# Nanobody design review: a bacterial AAA+ ATPase domain-containing protein

The target is a bacterial AAA+ ATPase domain-containing protein, with this sequence: MQGGLSKIMTTLSELWKSFHLLSDPQALSEQEKTFLLRLLSDEARLREQKRIEHLMRMSGIKRVKRLSDFDWTFNPKIPRDKIMEFVHTQWLKQPSNLVLIGPAGVGKTHLANALCYEAILQGHQTIFLSLFDLTAKLTKSKNLYSLIDYYAKIPILCLDELGYVVPTKEQADWIFQIFSKRTEVTTTLVTTNLVPSNWGKIFDTVTASAILDRLSMNGKFITFEGRSYRSKK

The starting nanobody, numbered sequentially along its chain: QVQLVESGGGLVQAGGSLRLSCGASGTVFGIKQNGWYRQASGKQRELVASITSGGFTNYADSVKGRFTISRDNAKNTVYLQMNSLKPEDTAVYYCKASVRIGGRYYEYWGQGTQVTVSS

A model of the two together, with the target as the first chain:
């Protein structure tokens, strides 16, 4: 079986490529290969660590919420297995959307924050911001369509608190452009207090339907039920 | 020189336990995910358990509650604790690491270790 042994030389070769070294590592002695593998591996590790720190600084996440701190027993109807599968399979293979729906205080933003943090640890550029902050940035932008394109291309975009403010018609059209450009290309996470049937109240009915259609194409909608809200049933 | 090495396999009675270990020899860095896969004779290789660098775990339905994946980052070692073993768990178990080098992901596999559960 050649799998493990063939990977040893590939690893040094890939490090050589990642540092843009032009010489042929096969010309090195075994002693030189061993030394350089150790040195370049340490340097690559440090560079990856710095990159993760940079992704965190750019993400907009102010306080990290960890998934290990999430109390799954408080909301037992949350489909933990589907969320864990999303983290492990969707981000490594293909874009997939996630919409977390429920009342305030049931853990939607904590979970979204934790998922964004995991995405960053996996090396994905991630932006976490409220819909209010997104519309404010777009409204104040001196180069609106470049900013729309920027948000359209972010590998993981989390829009927190959809439904807390009502965008103008123009702002709703900008949001739709972002969602449309992201369809099947990048991953969008949304937290909201609005069930899908009520999205027409903050976007017009046609725009809401178009946004929901885009999000549902390789996406999951997960409803959170509050303890105090659901304990009355 | 850099390889994943599984250990801890063997023959065990049904209801018993085994602990598989997967260590890396040489210089391995940037591991983003580790996994255990298994392949029974005549079947396709299937995921058993995985763990991310942030500690998120995932398990196949057939092993939930019986198997636990864990990772010692200081030793670059991943473990699979297998309890309440069944004859259906008999397979070759493979360790996998997903590694990020220069912005690209690479997968490394071990050679496998046999687990046989007798009834």
């Amino acid at each position: 079986m050649q799998g493990g042994l063939s990977k040893i030389m590939t690893t040094l070769s890939e490090l050589w490529k990642s540092f843009h070294l032009l010489s042929d590592p096969q010309a090195l002695s075994e002693q030189e290969k061993t030394f350089l593998l150790r040195l370049l591996s340490d340097e690559a590790r440090l560079r990856e660590q710095k990159r993760i720190e940079h992704l965190m600084r750019m993400s907009g996440i102010k306080r990290v919420k960890r998934l290990s701190d999430f109390d799954w027993t408080f909301n037992p109807k949350i489909p933990r297995d589907k969320i864990m599968e999303f983290v492990h399979t969707q981000w490594l293979k293909q874009p997939s959307n996630l919409v977390l729906i429920g009342p305030a205080g049931v853990g939607k933003t904590h979970l979204a924050n934790a998922l964004c943090y995991e995405a960053i640890l996996q090396g994905h550029q991630t932006i976490f911001l409220s819909l209010f902050d997104l519309t404010a940035k777009l409204t104040k932008s001196k180069n609106l369509y470049s900013l729309i394109d920027y948000y359209a291309k972010i590998p993981i975009l989390c829009l927190d608190e959809l439904g807390y403010v009502v965008p103008t018609k123009e702002q709703a059209d900008w949001i739709f452009q972002i969602f449309s450009k992201r369809t099947e290309v990048t991953t969008t996470l949304v937290t909201t207090n609005l069930v899908p049937s009520n999205w027409g109240k903050i976007f017009d009915t046609v725009t809401a339907s178009a946004i929901l259609d885009r999000l549902s194409m390789n996406g999951k909608f997960i409803t959170f039920e509050g303890r105090s809200y659901r304990s009355k049933k | 020189q850099v390889q994943l090495v599984e250990s801890g396999g063997g023959l065990v009675q049904a209801g018993g336990s085994l602990r598989l270990s997967c260590g890396a020899s040489g210089t391995v860095f940037g591991i983003k995910q580790n996994g255990w896969y298994r392949q029974a004779s005549g079947k396709q290789r299937e995921l058993v358990a995985s763990i991310t660098s942030g500690g998120f775990t995932n398990y196949a339905d057939s092993v939930k509650g019986r198997f636990t994946i864990s990772r010692d980052n200081a030793k670059n070692t991943v473990y699979l604790q297998m309890n309440s073993l069944k004859p259906e768990d008999t397979a070759v178990y493979y360790c996998k690491a997903s590694v990020r080098i220069g912005g690209r992901y690479y997968e490394y596999w071990g050679q496998g270790t046999q687990v046989t559960v007798s009834s």

All structures and binding outcomes here are model predictions, and experiments might show otherwise.

## G30S, F56Y and T57P

Versus the starting design, our first incumbent, the mutant carrying G30S, F56Y and T57P is predicted to bind about equally well and is not kept. In the incumbent, CDR2 residue F56 lies against target L67, M84, V87, H88 and E118. Its neighbor T57 only grazes the target, and G30 in CDR1 makes no lasting contact. The mutant cannot be placed reliably, so how it accommodates the new hydroxyls and the proline is unknown.

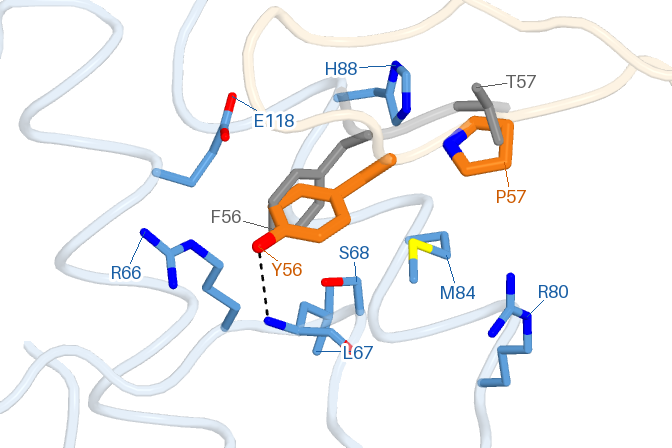
F56Y and T57P near target L67, M84, H88 and E118, with old side chains in gray, new ones in orange and target residues in blue. These views use one predicted model apiece and draw its polar contacts as dashes; the text counts only contacts that most of the models share.

## R100D, Y106D and Y108F

For R100D, Y106D and Y108F together, the predicted outcome is a loss of affinity. In the incumbent's CDR3, R100 forms a salt bridge with target E48, Y106 rests against target E14, and Y108 has no stable partner. The mutant's binding geometry is uncertain. Placing aspartates beside target glutamates plausibly causes repulsion, though no one substitution can be blamed.

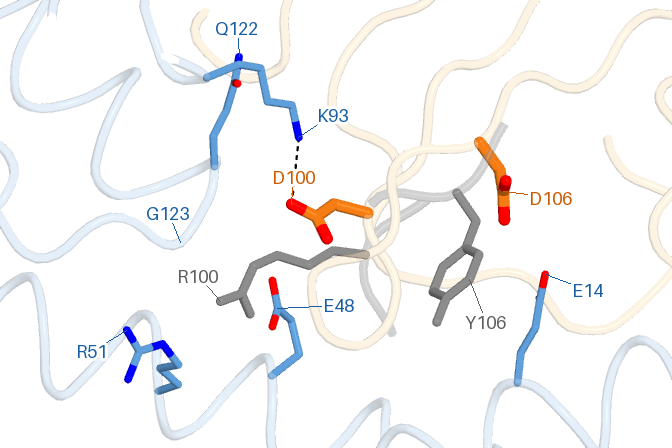
R100D and Y106D with target E14, E48, R51 and K93.

## F29Y, F56Y and Y105H

If you make F29Y, F56Y and Y105H, predicted binding goes down. Binder F29 in CDR1 sits among target L15, S41, A44 and R45, while Y105 in CDR3 hydrogen-bonds to the backbone of target Q122. An added hydroxyl may suit the partly nonpolar site of F29 poorly, and histidine may not reach as far as Y105. Without a dependable structure, neither idea can be separated from an effect of F56Y.

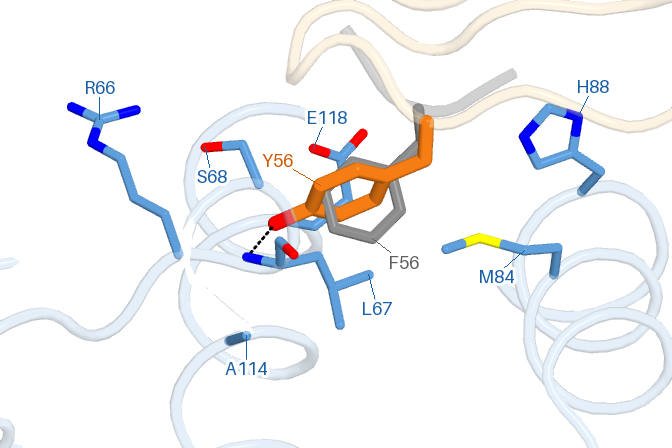
F56Y among target L67, S68, M84, H88 and E118.

## S50R, R100S and Y106W

With S50R, R100S and Y106W, the binder is expected to grip the target about the same, and the incumbent stays. Serine cannot keep the salt bridge from binder R100 to target E48, but it also removes a positive charge near target R51. Those effects may cancel. Alternatively, the larger residues at binder positions 50, beside target H88, and 106, beside target E14, may compensate. The modelled complex is too uncertain to decide.

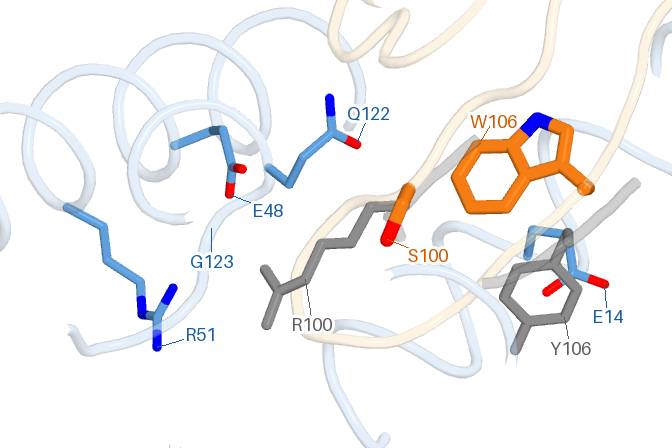
R100S and Y106W with target E14, E48 and R51.

## G102P

Introducing G102P is predicted to lower binding. This CDR3 glycine only brushes target S18, and the mutant has no trustworthy placement, so contacts do not explain the loss. Proline restricts the backbone and may disturb a loop shape that glycine permits.

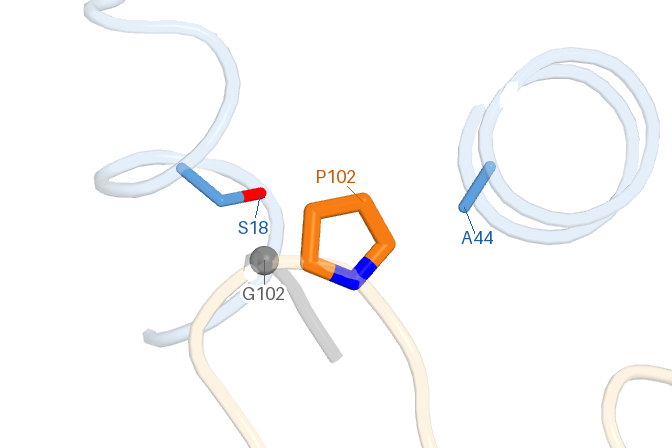
G102P with target S18 and A44.

## K32R

In our computational screen, K32R is predicted to weaken binding. Binder K32 in CDR1 forms a salt bridge with target E48, hydrogen-bonds to the backbone of target L121, and meets target Q122 through packing and a backbone hydrogen bond. Arginine keeps the charge, so the loss suggests that lysine's size and compact tip matter too. Where the arginine would sit is unresolved.

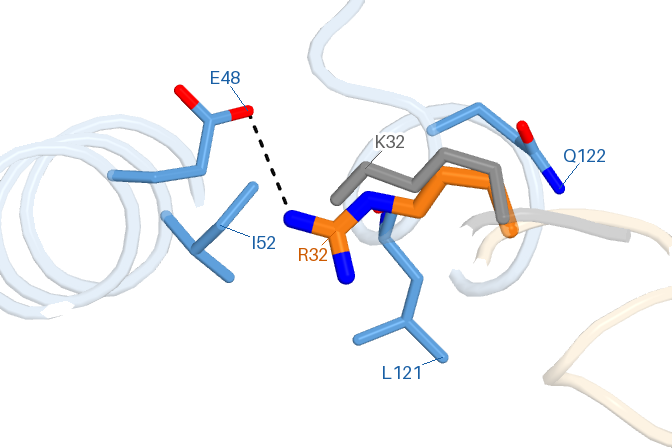
K32R beside target E48, L121 and Q122.

## Y105N

Versus the incumbent, Y105N is predicted to bind worse. The binder's tyrosine hydrogen-bonds to the backbone of target Q122. Asparagine is also polar but is much shorter and has no ring, so lost reach or bulk is a reasonable explanation, although no reliable mutant structure confirms it. The starting design remains the incumbent.

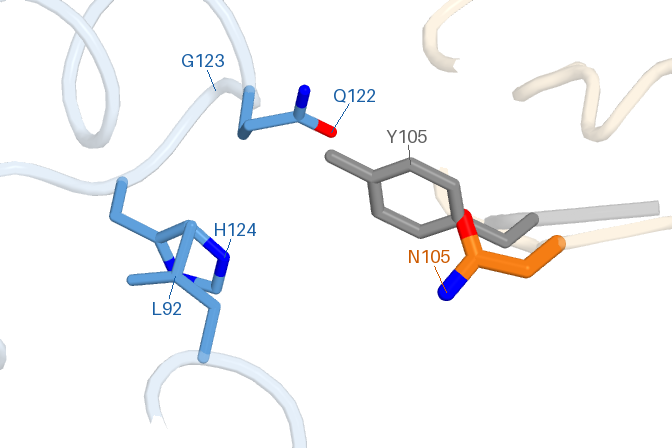
Y105N near target L92, Q122, G123 and H124.

## N58Y

For N58Y, the predicted outcome is a large gain of affinity, and this mutant becomes the incumbent. Asparagine at this CDR2 position lies against target H88 alone, whereas tyrosine covers target M84, E85 and H88. A broad aromatic ring probably suits this helix face because it can bury methionine and histidine surface together.

Other contacts adjust as well. Binder Q33 gains a hydrogen bond to the backbone of target H88, binder S50 settles against that histidine, and the backbone of binder S53 bonds to target E118. The gain comes despite binder F56 no longer packing against H88, and despite the loss of hydrogen bonds from binder K32 and Y105 to target Q122.

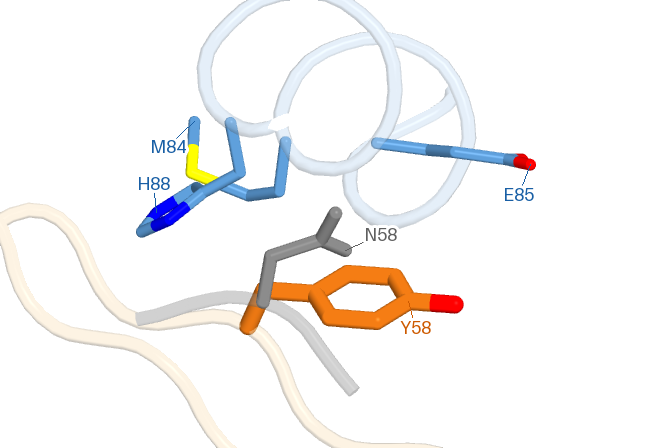
N58Y against target M84, E85 and H88.

## T57R

If you make T57R in the new incumbent, predicted binding stays put, and the substitution is dropped. Threonine and arginine both make only glancing contact with target M84 and H88, and the added charge finds no partner. Binder F56 loses its packing against target M84 at no evident cost. Although it lies between well-engaged CDR2 aromatics, this side chain appears to contribute little.

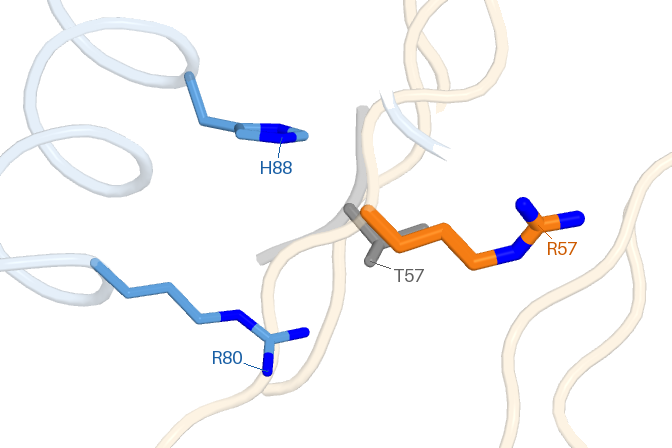
T57R with target R80 and H88.

## Q33L, T52S and S98E

With Q33L, T52S and S98E, the modelled binder grips the target worse. In CDR1, L33 trades a hydrogen bond to the backbone of target H88 for packing against that residue. In CDR2, S52 keeps the hydrogen bond to target E118 but loses threonine's packing. In CDR3, E98 gains a salt bridge with target K93. Binder F56 also replaces S50 against target H88. The new contacts apparently do not repay the lost ones, though the individual effects remain unknown.

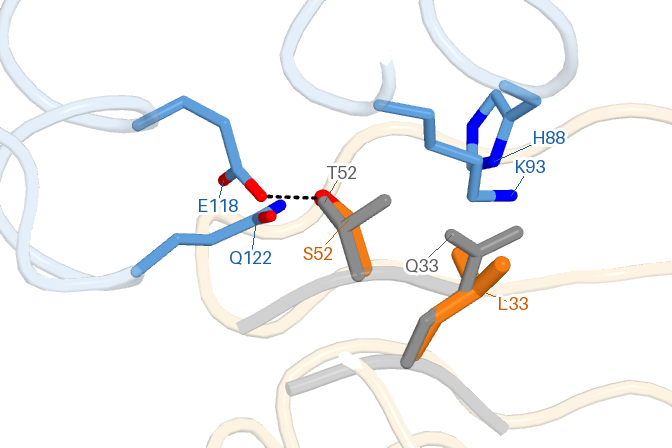
T52S and Q33L with target H88, K93, E118 and Q122.

## S53D

Introducing S53D is expected to lower binding. In CDR2, S53 rests against target L121 and makes a backbone hydrogen bond to target E118, while aspartate scarcely reaches either. A carboxylate is probably unwelcome between a leucine and a glutamate. The change also spreads along the loop: binder Y58 loses its packing against target M84, although binder F56 and T57 gain contacts with target H88.

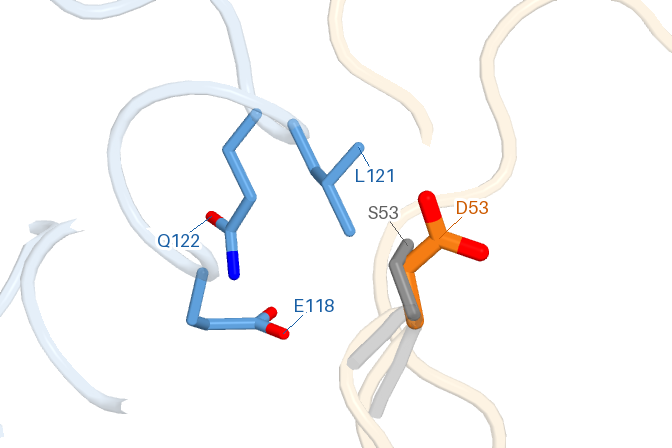
S53D beside target E118, L121 and Q122.

## T27S, F56Y and R100A

In our screen, the combination of T27S, F56Y and R100A is predicted to weaken binding. Binder F56 occupies a largely hydrophobic pocket formed by target L67, M84, V87, A114, L115 and E118. Tyrosine hydrogen-bonds to the backbone of target S68 but gives up packing against M84, V87, A114 and L115. Binder A100 loses the arginine's hydrogen bonds to the backbone of target Q122 and G123, along with its contact with target H124. T27S removes only marginal CDR1 contacts.

The whole binder shifts, and its S53 and G54 lose their backbone bonds to target E118. Poorer pocket filling may contribute, but F56Y also appears in an earlier neutral mutant, so the loss cannot be assigned to it alone.

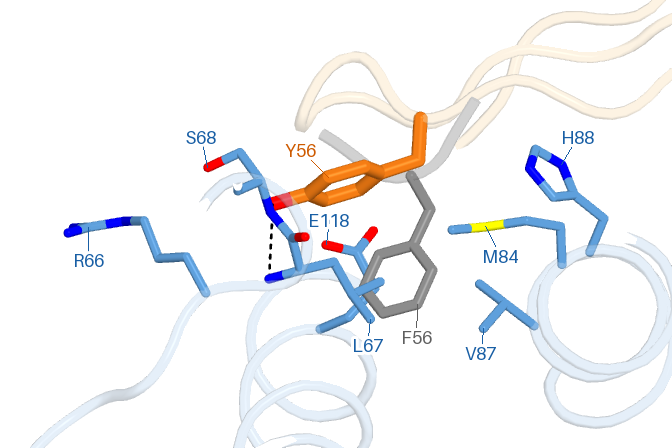
F56Y with target L67, S68, M84, V87 and E118.

## K32Y

Versus the incumbent, K32Y is computed to bind worse. Tyrosine still lies against target Q122 but loses the salt bridge to target E48 and the hydrogen bond to the backbone of target L121. In CDR2, S50, S53 and F56 each lose an interaction too. Taken with K32R, this suggests that the site favors both lysine's charge and its shape.

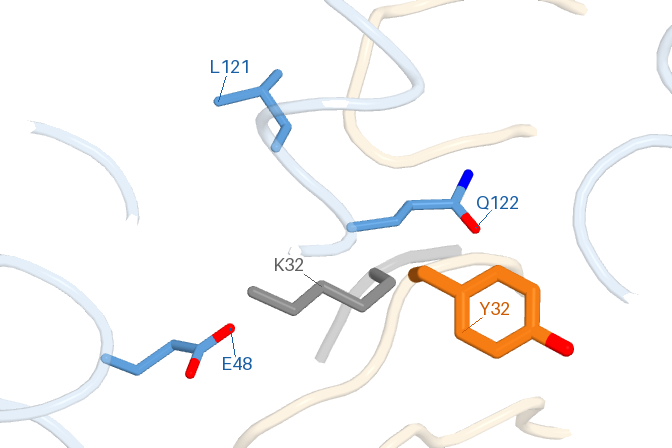
K32Y beside target E48, L121 and Q122.

## Y58S

For Y58S, the predicted outcome is a large loss of affinity. Serine retains contact with target H88 but leaves M84 and E85, much like the original asparagine. Binder K32 and Y105 recover their bonds to target Q122, while binder Q33 and S50 lose their added contacts with target H88 and binder F29 leaves target L15. This near reversal of N58Y supports the inference that the ring's broad coverage is what matters.

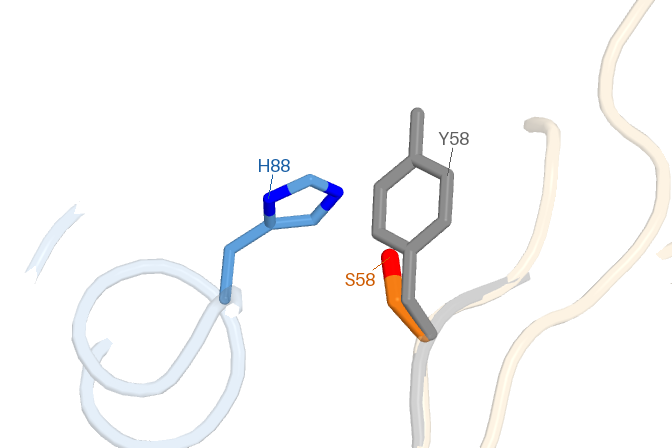
Y58S with target H88, the old binder laid onto the new pose.

## I51P, T52V and I101V

If you make I51P, T52V and I101V, predicted binding goes down sharply. Valine resembles binder T52 in shape but lacks the hydroxyl for a hydrogen bond to target E118. Binder I51 hardly meets the target, yet proline there could distort the strand entering CDR2. I101V shortens a CDR3 side chain resting against target E14. No credible binding geometry emerges, so each remains only a possible cause.

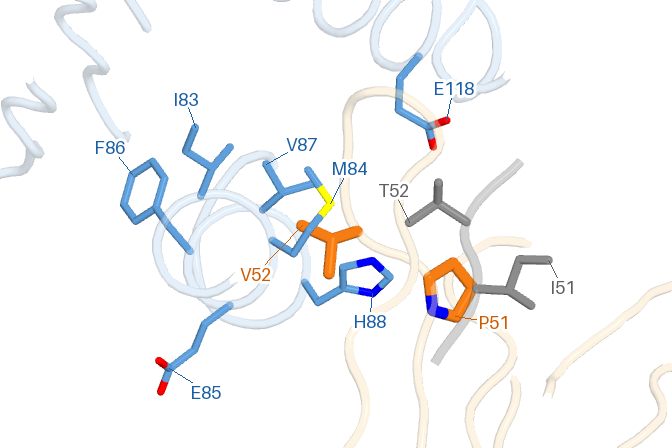
T52V and I51P near target M84, H88 and E118, with the mutant laid onto the incumbent's pose.

## S53I, I101L and R104K

With S53I, I101L and R104K, the binder is predicted to grip the target far better, and all three join N58Y in the new incumbent. Binder I53 lies against target L121, although the backbone hydrogen bond from this position to target E118 is gone. In CDR3, L101 only skims target E14 and S18, where isoleucine packs against E14. Binder K104 has no persistent contact, whereas R104 sits near the like charge of target K17.

A better hydrophobic match to L121 would fit the opposite result with S53D, and reduced repulsion from K17 may help. No mutant isolates these substitutions, however, and the contacts only partly explain so large a gain.

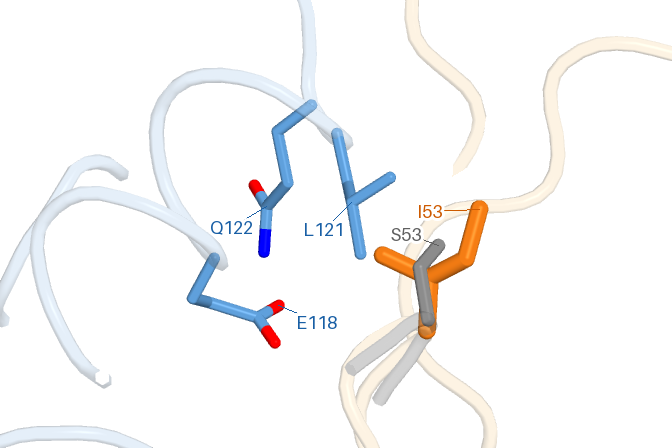
S53I beside target E118, L121 and Q122.

## Y106V

Introducing Y106V is predicted to leave binding intact, and the incumbent is retained. Although binder Y106 touches target E14 in the starting design, it has no regular partner in this incumbent, and neither does valine. The ring at this CDR3 position therefore seems dispensable.

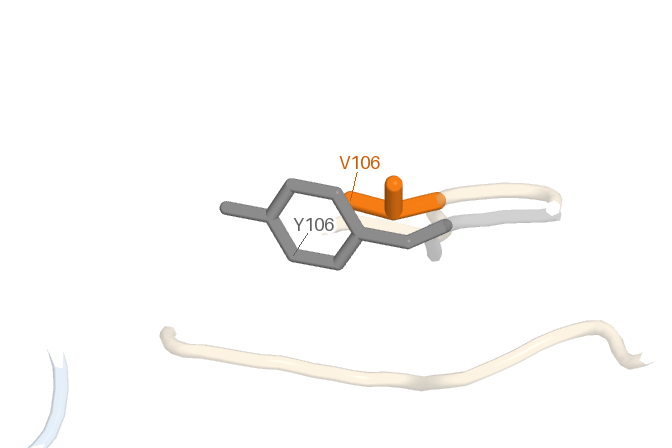
Y106V, with no target residue close enough to be drawn.

## The resulting design

The best design carries S53I, N58Y, I101L and R104K: QVQLVESGGGLVQAGGSLRLSCGASGTVFGIKQNGWYRQASGKQRELVASITIGGFTYYADSVKGRFTISRDNAKNTVYLQMNSLKPEDTAVYYCKASVRLGGKYYEYWGQGTQVTVSS

It is predicted to bind far better than the starting nanobody, and its interface is modelled with confidence.

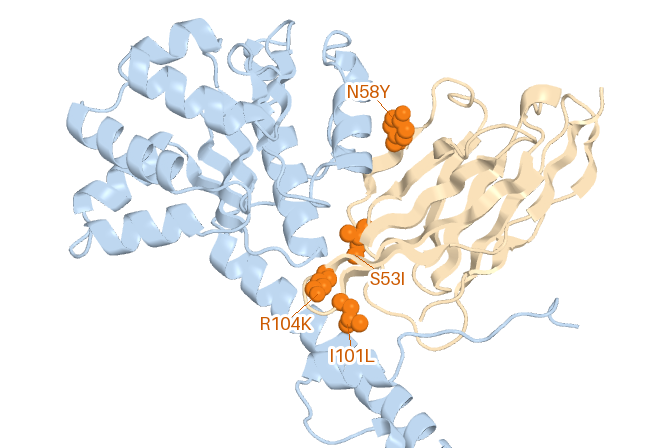
The whole final complex, with the target in pale blue, the binder in pale orange and side chains that differ from the start as orange spheres.

## What this target wants from a binder

The predictions favor a CDR2 that covers the target's nonpolar helical surfaces. The clearest evidence is for tyrosine at binder position 58, spanning target M84, E85 and H88, where asparagine and serine fare far worse. Phenylalanine at 56 fills the neighboring pocket, and no mutant with tyrosine there improves on it. Isoleucine at 53 against target L121 and threonine at 52 bonding to target E118 also look suitable, though support for both comes from combined substitutions.

Around this core, the models favor precisely placed polar groups. Binder position 32 prefers lysine, linking target E48 and the L121 backbone, over arginine or tyrosine. In the final complex, binder F29 covers target L15 and A44, and binder Q33 bonds to target H88 and K93. Binder R100 and Y105 engage the target stretch from Q122 to H124, while binder S98 and E107 pair with target K93. Binder positions 57 and 106 appear more tolerant of change.

The predictions disfavor aspartate at binder position 53, asparagine at 105 and proline at 102. Less directly, they caution against acidic residues facing target E14 and E48, and against proline at binder position 51. A new salt bridge or hydrogen bond does not ensure better predicted binding when established packing and backbone contacts are lost along with it.